# Side-chain swaps in a nanobody against a DUF3850 domain protein

The surface covered by this nanobody combined the target's N-terminal strand, neighbouring strands bearing aromatic side chains, and loops rich in charged and polar residues. The target was a DUF3850 domain-containing protein from an unclassified Pseudoalteromonas. All structures were computed rather than measured, so every effect on binding is a prediction.

Target sequence: MTTHRLKIAPEYFGLVSVGMKTAEVRLNDRNYREHDYLYLCEFKNNEYTGRTVLVQVTHVLSSDEFPSGLKDGYCVLSFDIACVHFKFRG

Starting nanobody: QVQLVESGGGLVQSGDSLRLSCTASGRTISRFELGWYRQAPGKRRELVADITSQGGADYADSVKGRFTISRDNTKDTVYLQMNSLKPEDTAVYYCNAFDGDYIRDYWGKGTQVTVSS

This is the structural model for those sequences.
Amino acid sequence: MTTHRLKIAPEYFGLVSVGMKTAEVRLNDRNYREHDYLYLCEFKNNEYTGRTVLVQVTHVLSSDEFPSGLKDGYCVLSFDIACVHFKFRG
Amino acid sequence: QVQLVESGGGLVQSGDSLRLSCTASGRTISRFELGWYRQAPGKRRELVADITSQGGADYADSVKGRFTISRDNTKDTVYLQMNSLKPEDTAVYYCNAFDGDYIRDYWGKGTQVTVSS
């Protein structure tokens, strides 16, 4: 079990942080496993904004399991919110 | 504790190449995500390139096709090959290592790259 740092665009960060977006489609370049954490860091204009949300992976659907729907090497990461952290600018 | 030391910076002319190195001590970095950041005078620090523990690399648009990030886990070292350098690449370049086991960043002290026209 480990934590993977991932960049996420502000519009998707907002949806994940309120529980409306509970999945991410990603190239599996980190060997994602169930119970791993995703440290989703809001990223804009080549810099981290300081807002983060921690989610826990509940399921990994690999391209091997669904090749007609996923480009080779990609996966769908299903997750639940574990913790939300906002930093104020300042 | 992890200590990162950058090297390879310097003064070069437009169109030249440089290779930056960043070597870690204290712990092996094979599980870390590694990256290069830069900060020009009067600007915010920006990501240049990062590389996952599995070798997947990502680049800022401004450097795609010119810069290549790589890692050598046997030497606990991350590299940035910078080709076709431009004056706008002038900055202090910082090495970063992210430890997912503790959600912790480590930063080098930086190395200056100056590209004259």
């Amino acid at each position: 079990m480990t934590t993977h740092r991932l960049k996420i665009a502000p519009e998707y960060f907002g949806l994940v942080s309120v529980g409306m977006k509970t999945a991410e489609v990603r190239l599996n370049d980190r060997n994602y496993r169930e119970h791993d954490y995703l440290y989703l860091c809001e990223f804009k204009n080549n810099e981290y904004t300081g807002r983060t949300v921690l989610v826990q992976v509940t399921h990994v659907l690999s391209s091997d399991e669904f090749p007609s729907g996923l480009k080779d090497g990609y996966c769908v990461l299903s997750f639940d919110i574990a913790c939300v952290h906002f930093k104020f600018r300042g | 504790q992890v200590q990162l030391v950058e090297s390879g910076g310097g003064l070069v002319q437009s169109g030249d190449s440089l290779r930056l190195s960043c070597t870690a001590s204290g712990r092996t970095i094979s599980r870390f995500e590694l990256g290069w950041y830069r900060q020009a005078p009067g600007k915010r620090r920006e990501l240049v390139a990062d590389i996952t523990s599995q070798g997947g690399a990502d680049y800022a648009d401004s450097v795609k096709g010119r810069f290549t990030i790589s890692r050598d886990n046997t030497k606990d070292t991350v590299y940035l090959q910078m080709n076709s350098l431009k004056p706008e690449d002038t900055a202090v370049y910082y090495c970063n290592a992210f430890d997912g086991d503790y959600i912790r960043d480590y930063w080098g002290k930086g190395t200056q790259v100056t590209v004259s026209s």

Numbering runs sequentially along each chain and follows no antibody scheme. Every swap was made in the binder, on the best design so far.

## 1. Position 52

T to R at position 52 yielded a binder predicted to grip the target about as firmly as the starting design. In CDR2, threonine had hydrogen-bonded to the backbone of target D29 and rested against R30. Arginine formed a salt bridge with D29 but brought positive charge near target K7 and R30, so attraction and repulsion may have cancelled. T52 stayed.

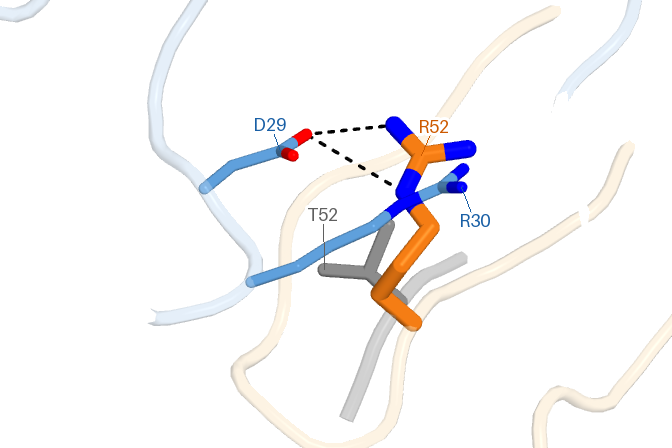
T to R at position 52 beside target D29 and R30, with the old side chain gray, the new one orange and target residues blue. Dashes in these pictures mark polar contacts in a single prediction; only those that persist from model to model count as bonds in the text.

## 2. Positions 33 and 105

Swapping E to I at position 33 and D to N at position 105 brought a large predicted loss of binding. Binder E33 in CDR1 and D105 in CDR3 had formed salt bridges with target R30 and R5, respectively. The mutant lacked both charges and could not be placed reliably, and neither swap could be blamed alone. Both were dropped.

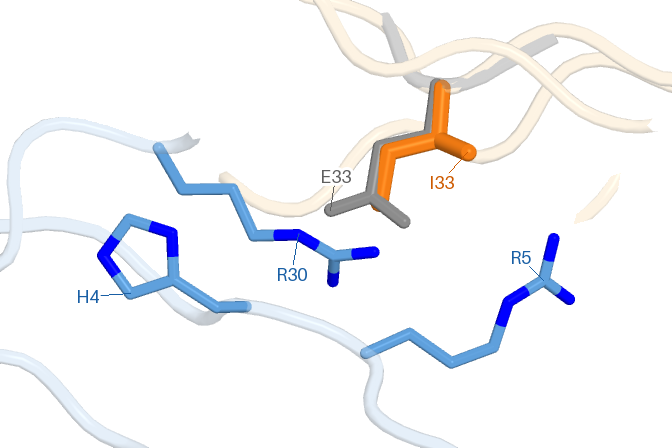
E to I at position 33, overlaid on the earlier pose near target H4, R5 and R30.

## 3. Positions 31 and 105

R to Y at position 31 with D to E at position 105 made little difference to predicted binding. In CDR1, arginine had only grazed target T2, and tyrosine found no lasting contact. Glutamate kept the salt bridge to target R5, suggesting that either acid could reach it. Neither swap was kept.

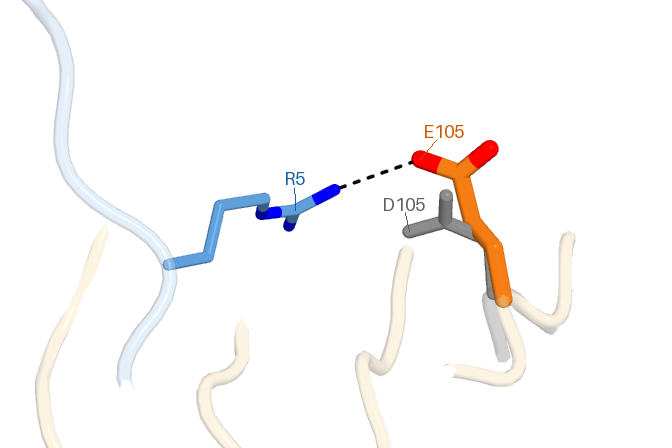
D to E at position 105 beside target R5.

## 4. Position 58

With D to E at position 58, the modelled binder appeared to match the best design so far. This CDR2 aspartate had only brushed target K7, whereas the longer glutamate formed a salt bridge. Binder D50 already paired with that lysine, perhaps leaving little to gain. D58 stayed.

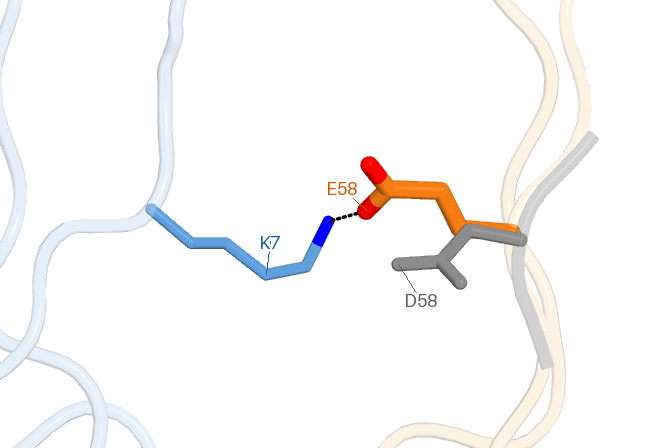
D to E at position 58 beside target K7.

## 5. Positions 33 and 54

E to W at position 33 with Q to Y at position 54 gave a binder predicted to hold the target far less firmly. Binder E33 had paired with target R30, and Q54 in CDR2 had lain against D29 and R30. Two bulky rings may have crowded that loop, but no dependable complex emerged to show it. Both were discarded.

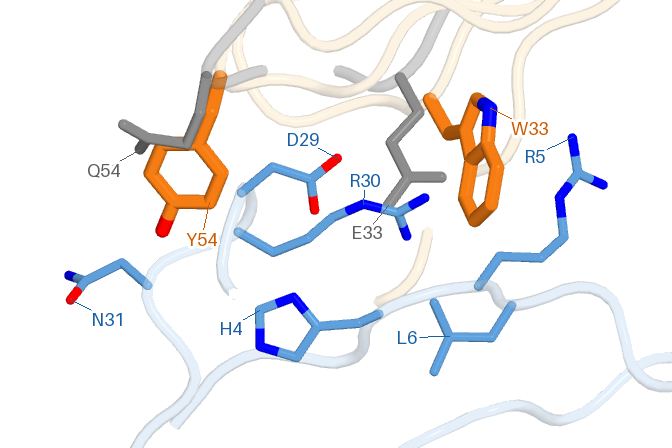
E to W at position 33 and Q to Y at position 54 near target H4, R5, L6, D29, R30 and N31.

## 6. Positions 98 and 103

Taking on F to W at position 98 and I to R at position 103 improved predicted binding. Both sit in CDR3. Tryptophan kept phenylalanine's packing against target R5 and Y39 and added contact with T3, including a backbone hydrogen bond that phenylalanine's ring cannot donate. Isoleucine had touched target T3 and Y39, while arginine hydrogen-bonded to T3 and lay against target Y37.

Nearby, the backbones of binder G100 and D101 gained hydrogen bonds to target T2, though G100 lost one to T3. Both swaps were carried forward.

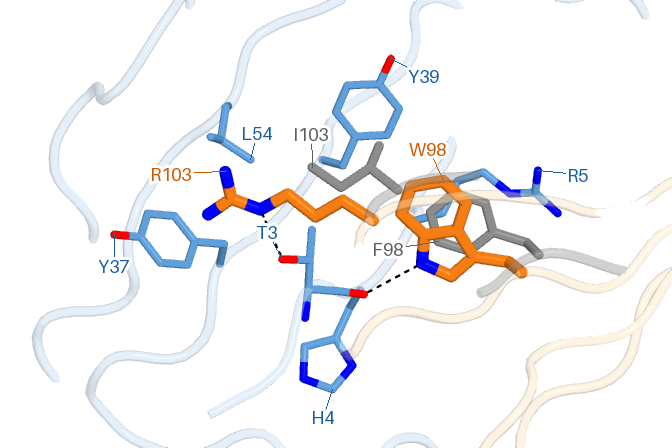
F to W at position 98 and I to R at position 103 among target T3, H4, R5, Y37, Y39 and L54.

## 7. Positions 33 and 56

E to M at position 33 with G to Y at position 56 was a gain for predicted binding. Methionine gave up the salt bridge to target R30 but still leaned on that residue. In CDR2, glycine had scarcely reached target D29, whereas tyrosine covered L27 and D29. The added surface may have outweighed the lost charge pair, although the swaps were not separated. Both were kept.

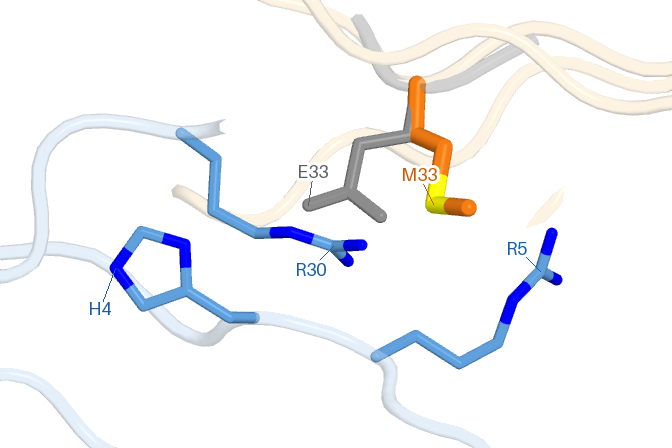
E to M at position 33 near target H4, R5 and R30.

## 8. Position 98

With W to F at position 98, the binder was predicted to underperform the best design so far. Phenylalanine still contacted target T3, R5 and Y39, but the ring's hydrogen bond to the T3 backbone vanished. Binder G100 gained a bond to T3, evidently without making up the loss. This single reversal suggested that tryptophan's NH, its larger ring, or both helped. W98 stayed.

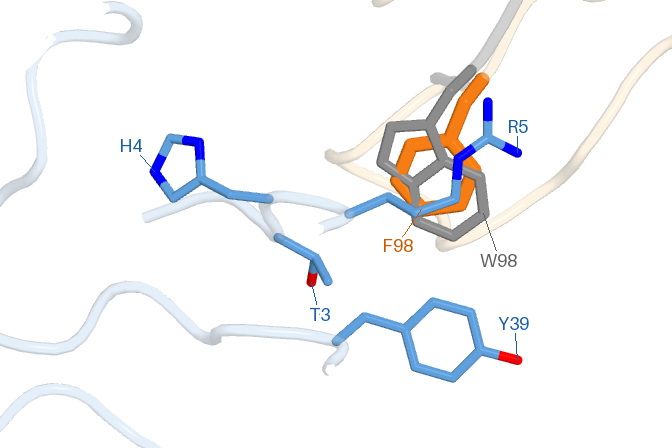
W to F at position 98 beside target T3, H4, R5 and Y39.

## 9. Position 98

W to P at position 98 yielded a binder expected to grip far less firmly, and its placement became uncertain. Proline offered neither a broad ring for target R5 and Y39 nor a donor for T3, and it may also have distorted CDR3. The swap was dropped.

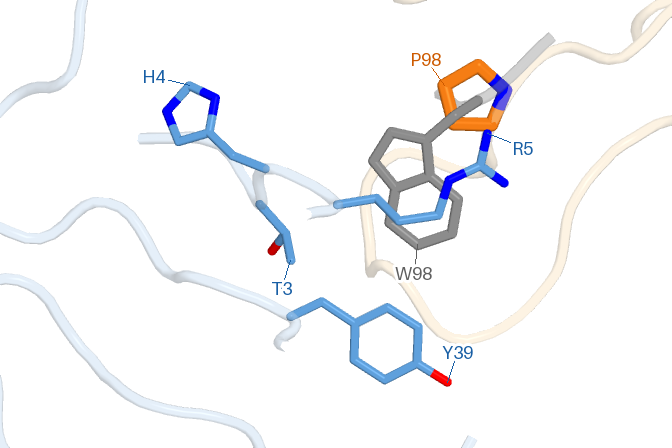
W to P at position 98, overlaid on the earlier pose near target T3, H4, R5 and Y39.

## 10. Position 58

Making the D to E swap at position 58 on the updated binder left predicted binding about the same. By now the aspartate had its own salt bridge to target K7, and glutamate simply reproduced it. D58 was retained.

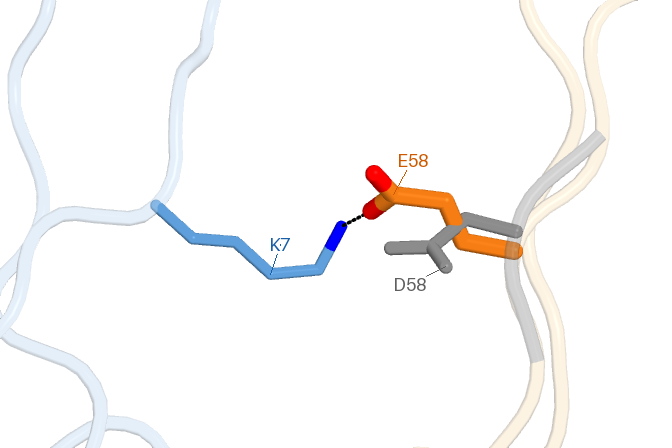
D to E at position 58 next to target K7.

## 11. Positions 98 and 103

W to Y at position 98 with R to Y at position 103 was a large loss for predicted binding. Both original residues had hydrogen-bonded to target T3 and nestled against it. Tyrosine can donate a hydrogen bond too, but its geometry may not have suited one or both sites. No trustworthy arrangement was found, and neither swap was kept.

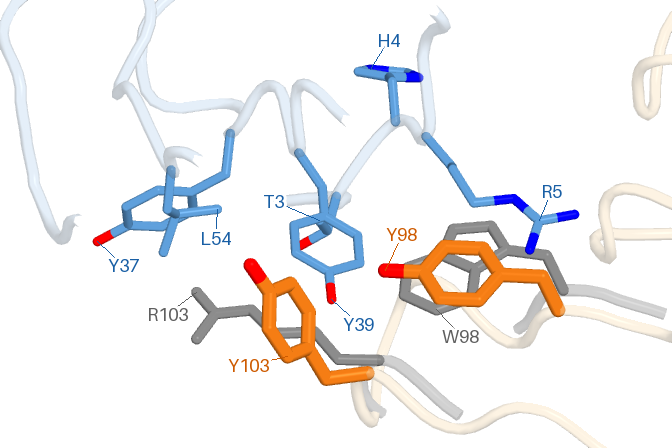
W to Y at position 98 and R to Y at position 103 among target T3, H4, R5, Y37, Y39 and L54.

## 12. Position 54

With Q to L at position 54, the modelled binder appeared to outbind the best design so far. Leucine preserved glutamine's contacts with target D29 and R30 and also reached N31. Even polar loops expose hydrocarbon, which leucine could plausibly cover without burying an amide of its own. The swap was carried forward.

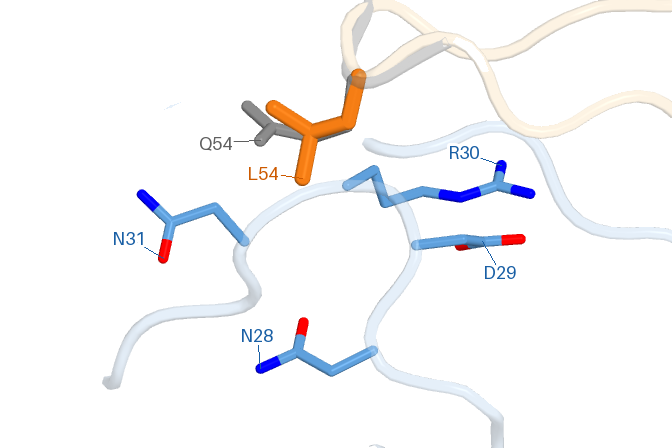
Q to L at position 54 beside target N28, D29, R30 and N31.

## 13. Position 54

L to G at position 54 gave a binder predicted to hold on far less firmly. Glycine made a backbone-to-backbone hydrogen bond with target D29, but the packing across D29, R30 and N31 disappeared, as did the bond from binder T52 to D29. The loop seemed to need a side chain covering it, and glycine may also have loosened CDR2. L54 stayed.

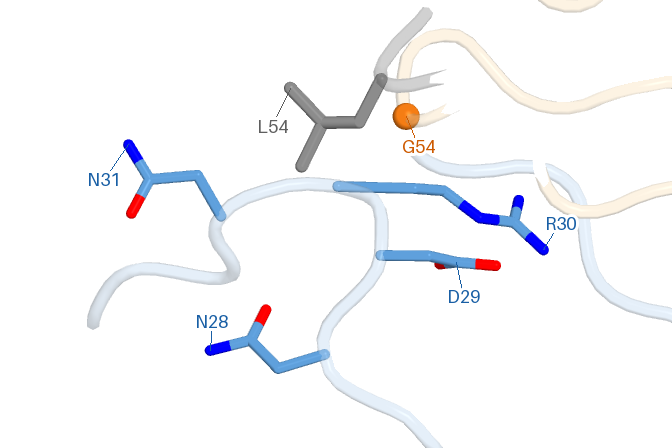
L to G at position 54 beside target N28, D29, R30 and N31.

## 14. Positions 50 and 53

Swapping D to G at position 50 and S to V at position 53 caused a steep drop in predicted binding, with no reliable fit. In CDR2, D50 had formed a salt bridge with target K7, while S53 had only skimmed R30. The lost charge pair was a plausible cause, but branched valine could also have interfered. Both were dropped.

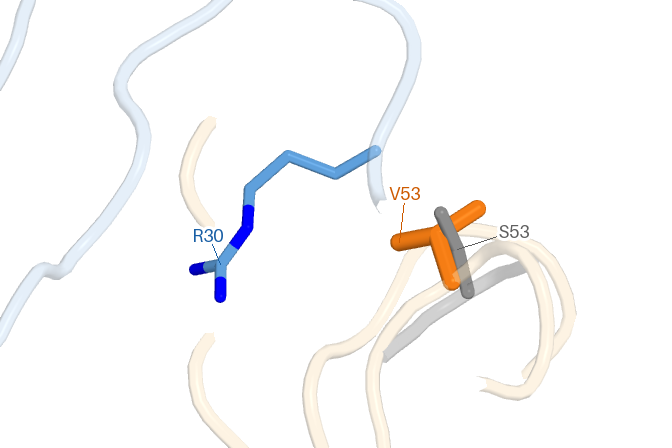
S to V at position 53, overlaid on the earlier pose near target R30.

## 15. Positions 56 and 100

Y to I at position 56 with G to R at position 100 was a major setback for predicted binding. Tyrosine had covered target L27 and D29, and the CDR3 glycine had hydrogen-bonded through its backbone to T2 and T3. Isoleucine may have covered less, or arginine may have crowded the close backbone approach. The complex was too uncertain to tell, and both were discarded.

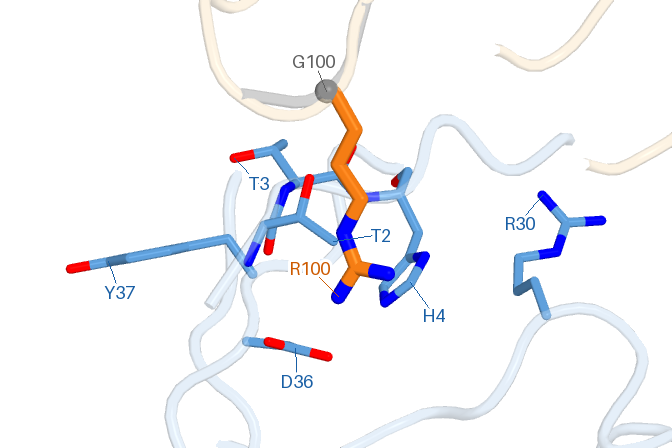
G to R at position 100, overlaid on the earlier pose near target T2, T3, H4, R30, D36 and Y37.

## 16. Positions 98 and 101

With W to Q at position 98 and D to Q at position 101, the binder was predicted to fall far short of the best design so far. The swaps removed the ring lying against target T3, R5 and Y39 and the CDR3 aspartate that hydrogen-bonded to T2. Flexible glutamines probably could not replace that fit, and no settled orientation emerged. Neither was kept.

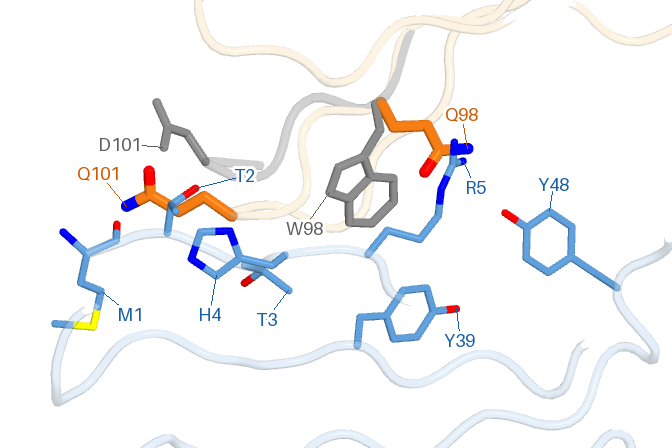
W to Q at position 98 and D to Q at position 101, overlaid on the earlier pose near target M1, T2, T3, H4, R5, Y39 and Y48.

## 17. Positions 33 and 98

M to E at position 33 with W to F at position 98 yielded a binder predicted to grip far less firmly, without a credible placement. Methionine had by now only lightly touched target R5, K7 and R30, while tryptophan had supplied packing and the bond to T3. Both restored residues had been tolerated in the starting design, so their effect seemed to depend on the intervening swaps. The contacts did not explain so large a drop. Both were dropped.

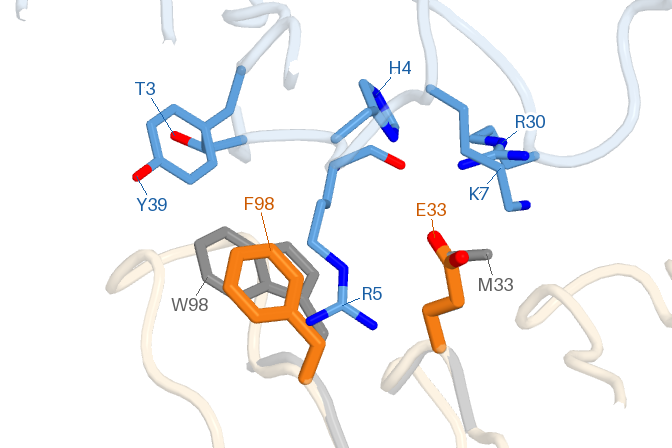
W to F at position 98 and M to E at position 33, overlaid on the earlier pose near target T3, H4, R5, K7, R30 and Y39.

## The resulting design

Mutant 12 was the best overall, carrying M33, L54, Y56, W98 and R103. It was predicted to bind far better than the starting nanobody, and its interface was modelled with confidence.

Final nanobody: QVQLVESGGGLVQSGDSLRLSCTASGRTISRFMLGWYRQAPGKRRELVADITSLGYADYADSVKGRFTISRDNTKDTVYLQMNSLKPEDTAVYYCNAWDGDYRRDYWGKGTQVTVSS

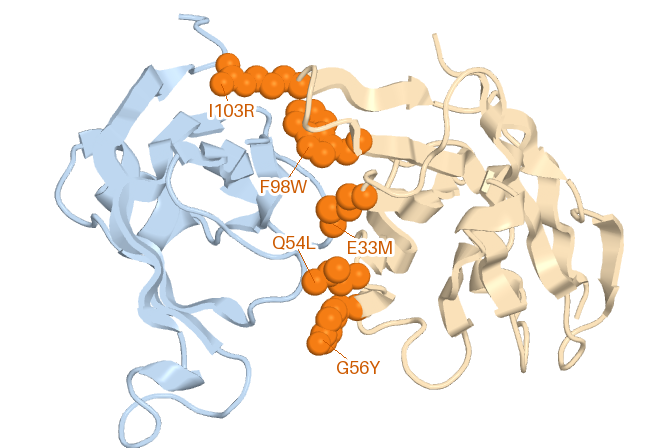
The whole final complex, with the target pale blue, the binder pale orange and side chains that differ from the start as orange spheres.

## What the predictions favor against this target

Along the target's N-terminal strand, the predictions favored tryptophan at binder position 98, covering target R5 and Y39 and donating a hydrogen bond to the T3 backbone. Binder G100, D101 and R103 added hydrogen bonds to target T2 and T3, though none was tested alone. Acids at binder positions 50 and 58 met target K7, and one at 105 met R5. Glutamate offered no advantage at 58 or 105.

Over the target loop from L27 to N31, the predictions favored packing, with leucine at binder position 54 and the jointly introduced Y56 and M33, while T52 bonded to the target's D29 backbone. The untested framework residues Y37, R44, E46 and L47 contacted target K7, F43 and N46 to Y48.

The clearest swaps to avoid were phenylalanine or proline at binder position 98 and glycine at 54. Paired swaps also cautioned against bulky rings at both 33 and 54, a large side chain at 100, and removing the acids at 50 or 105, though their individual effects remained unresolved.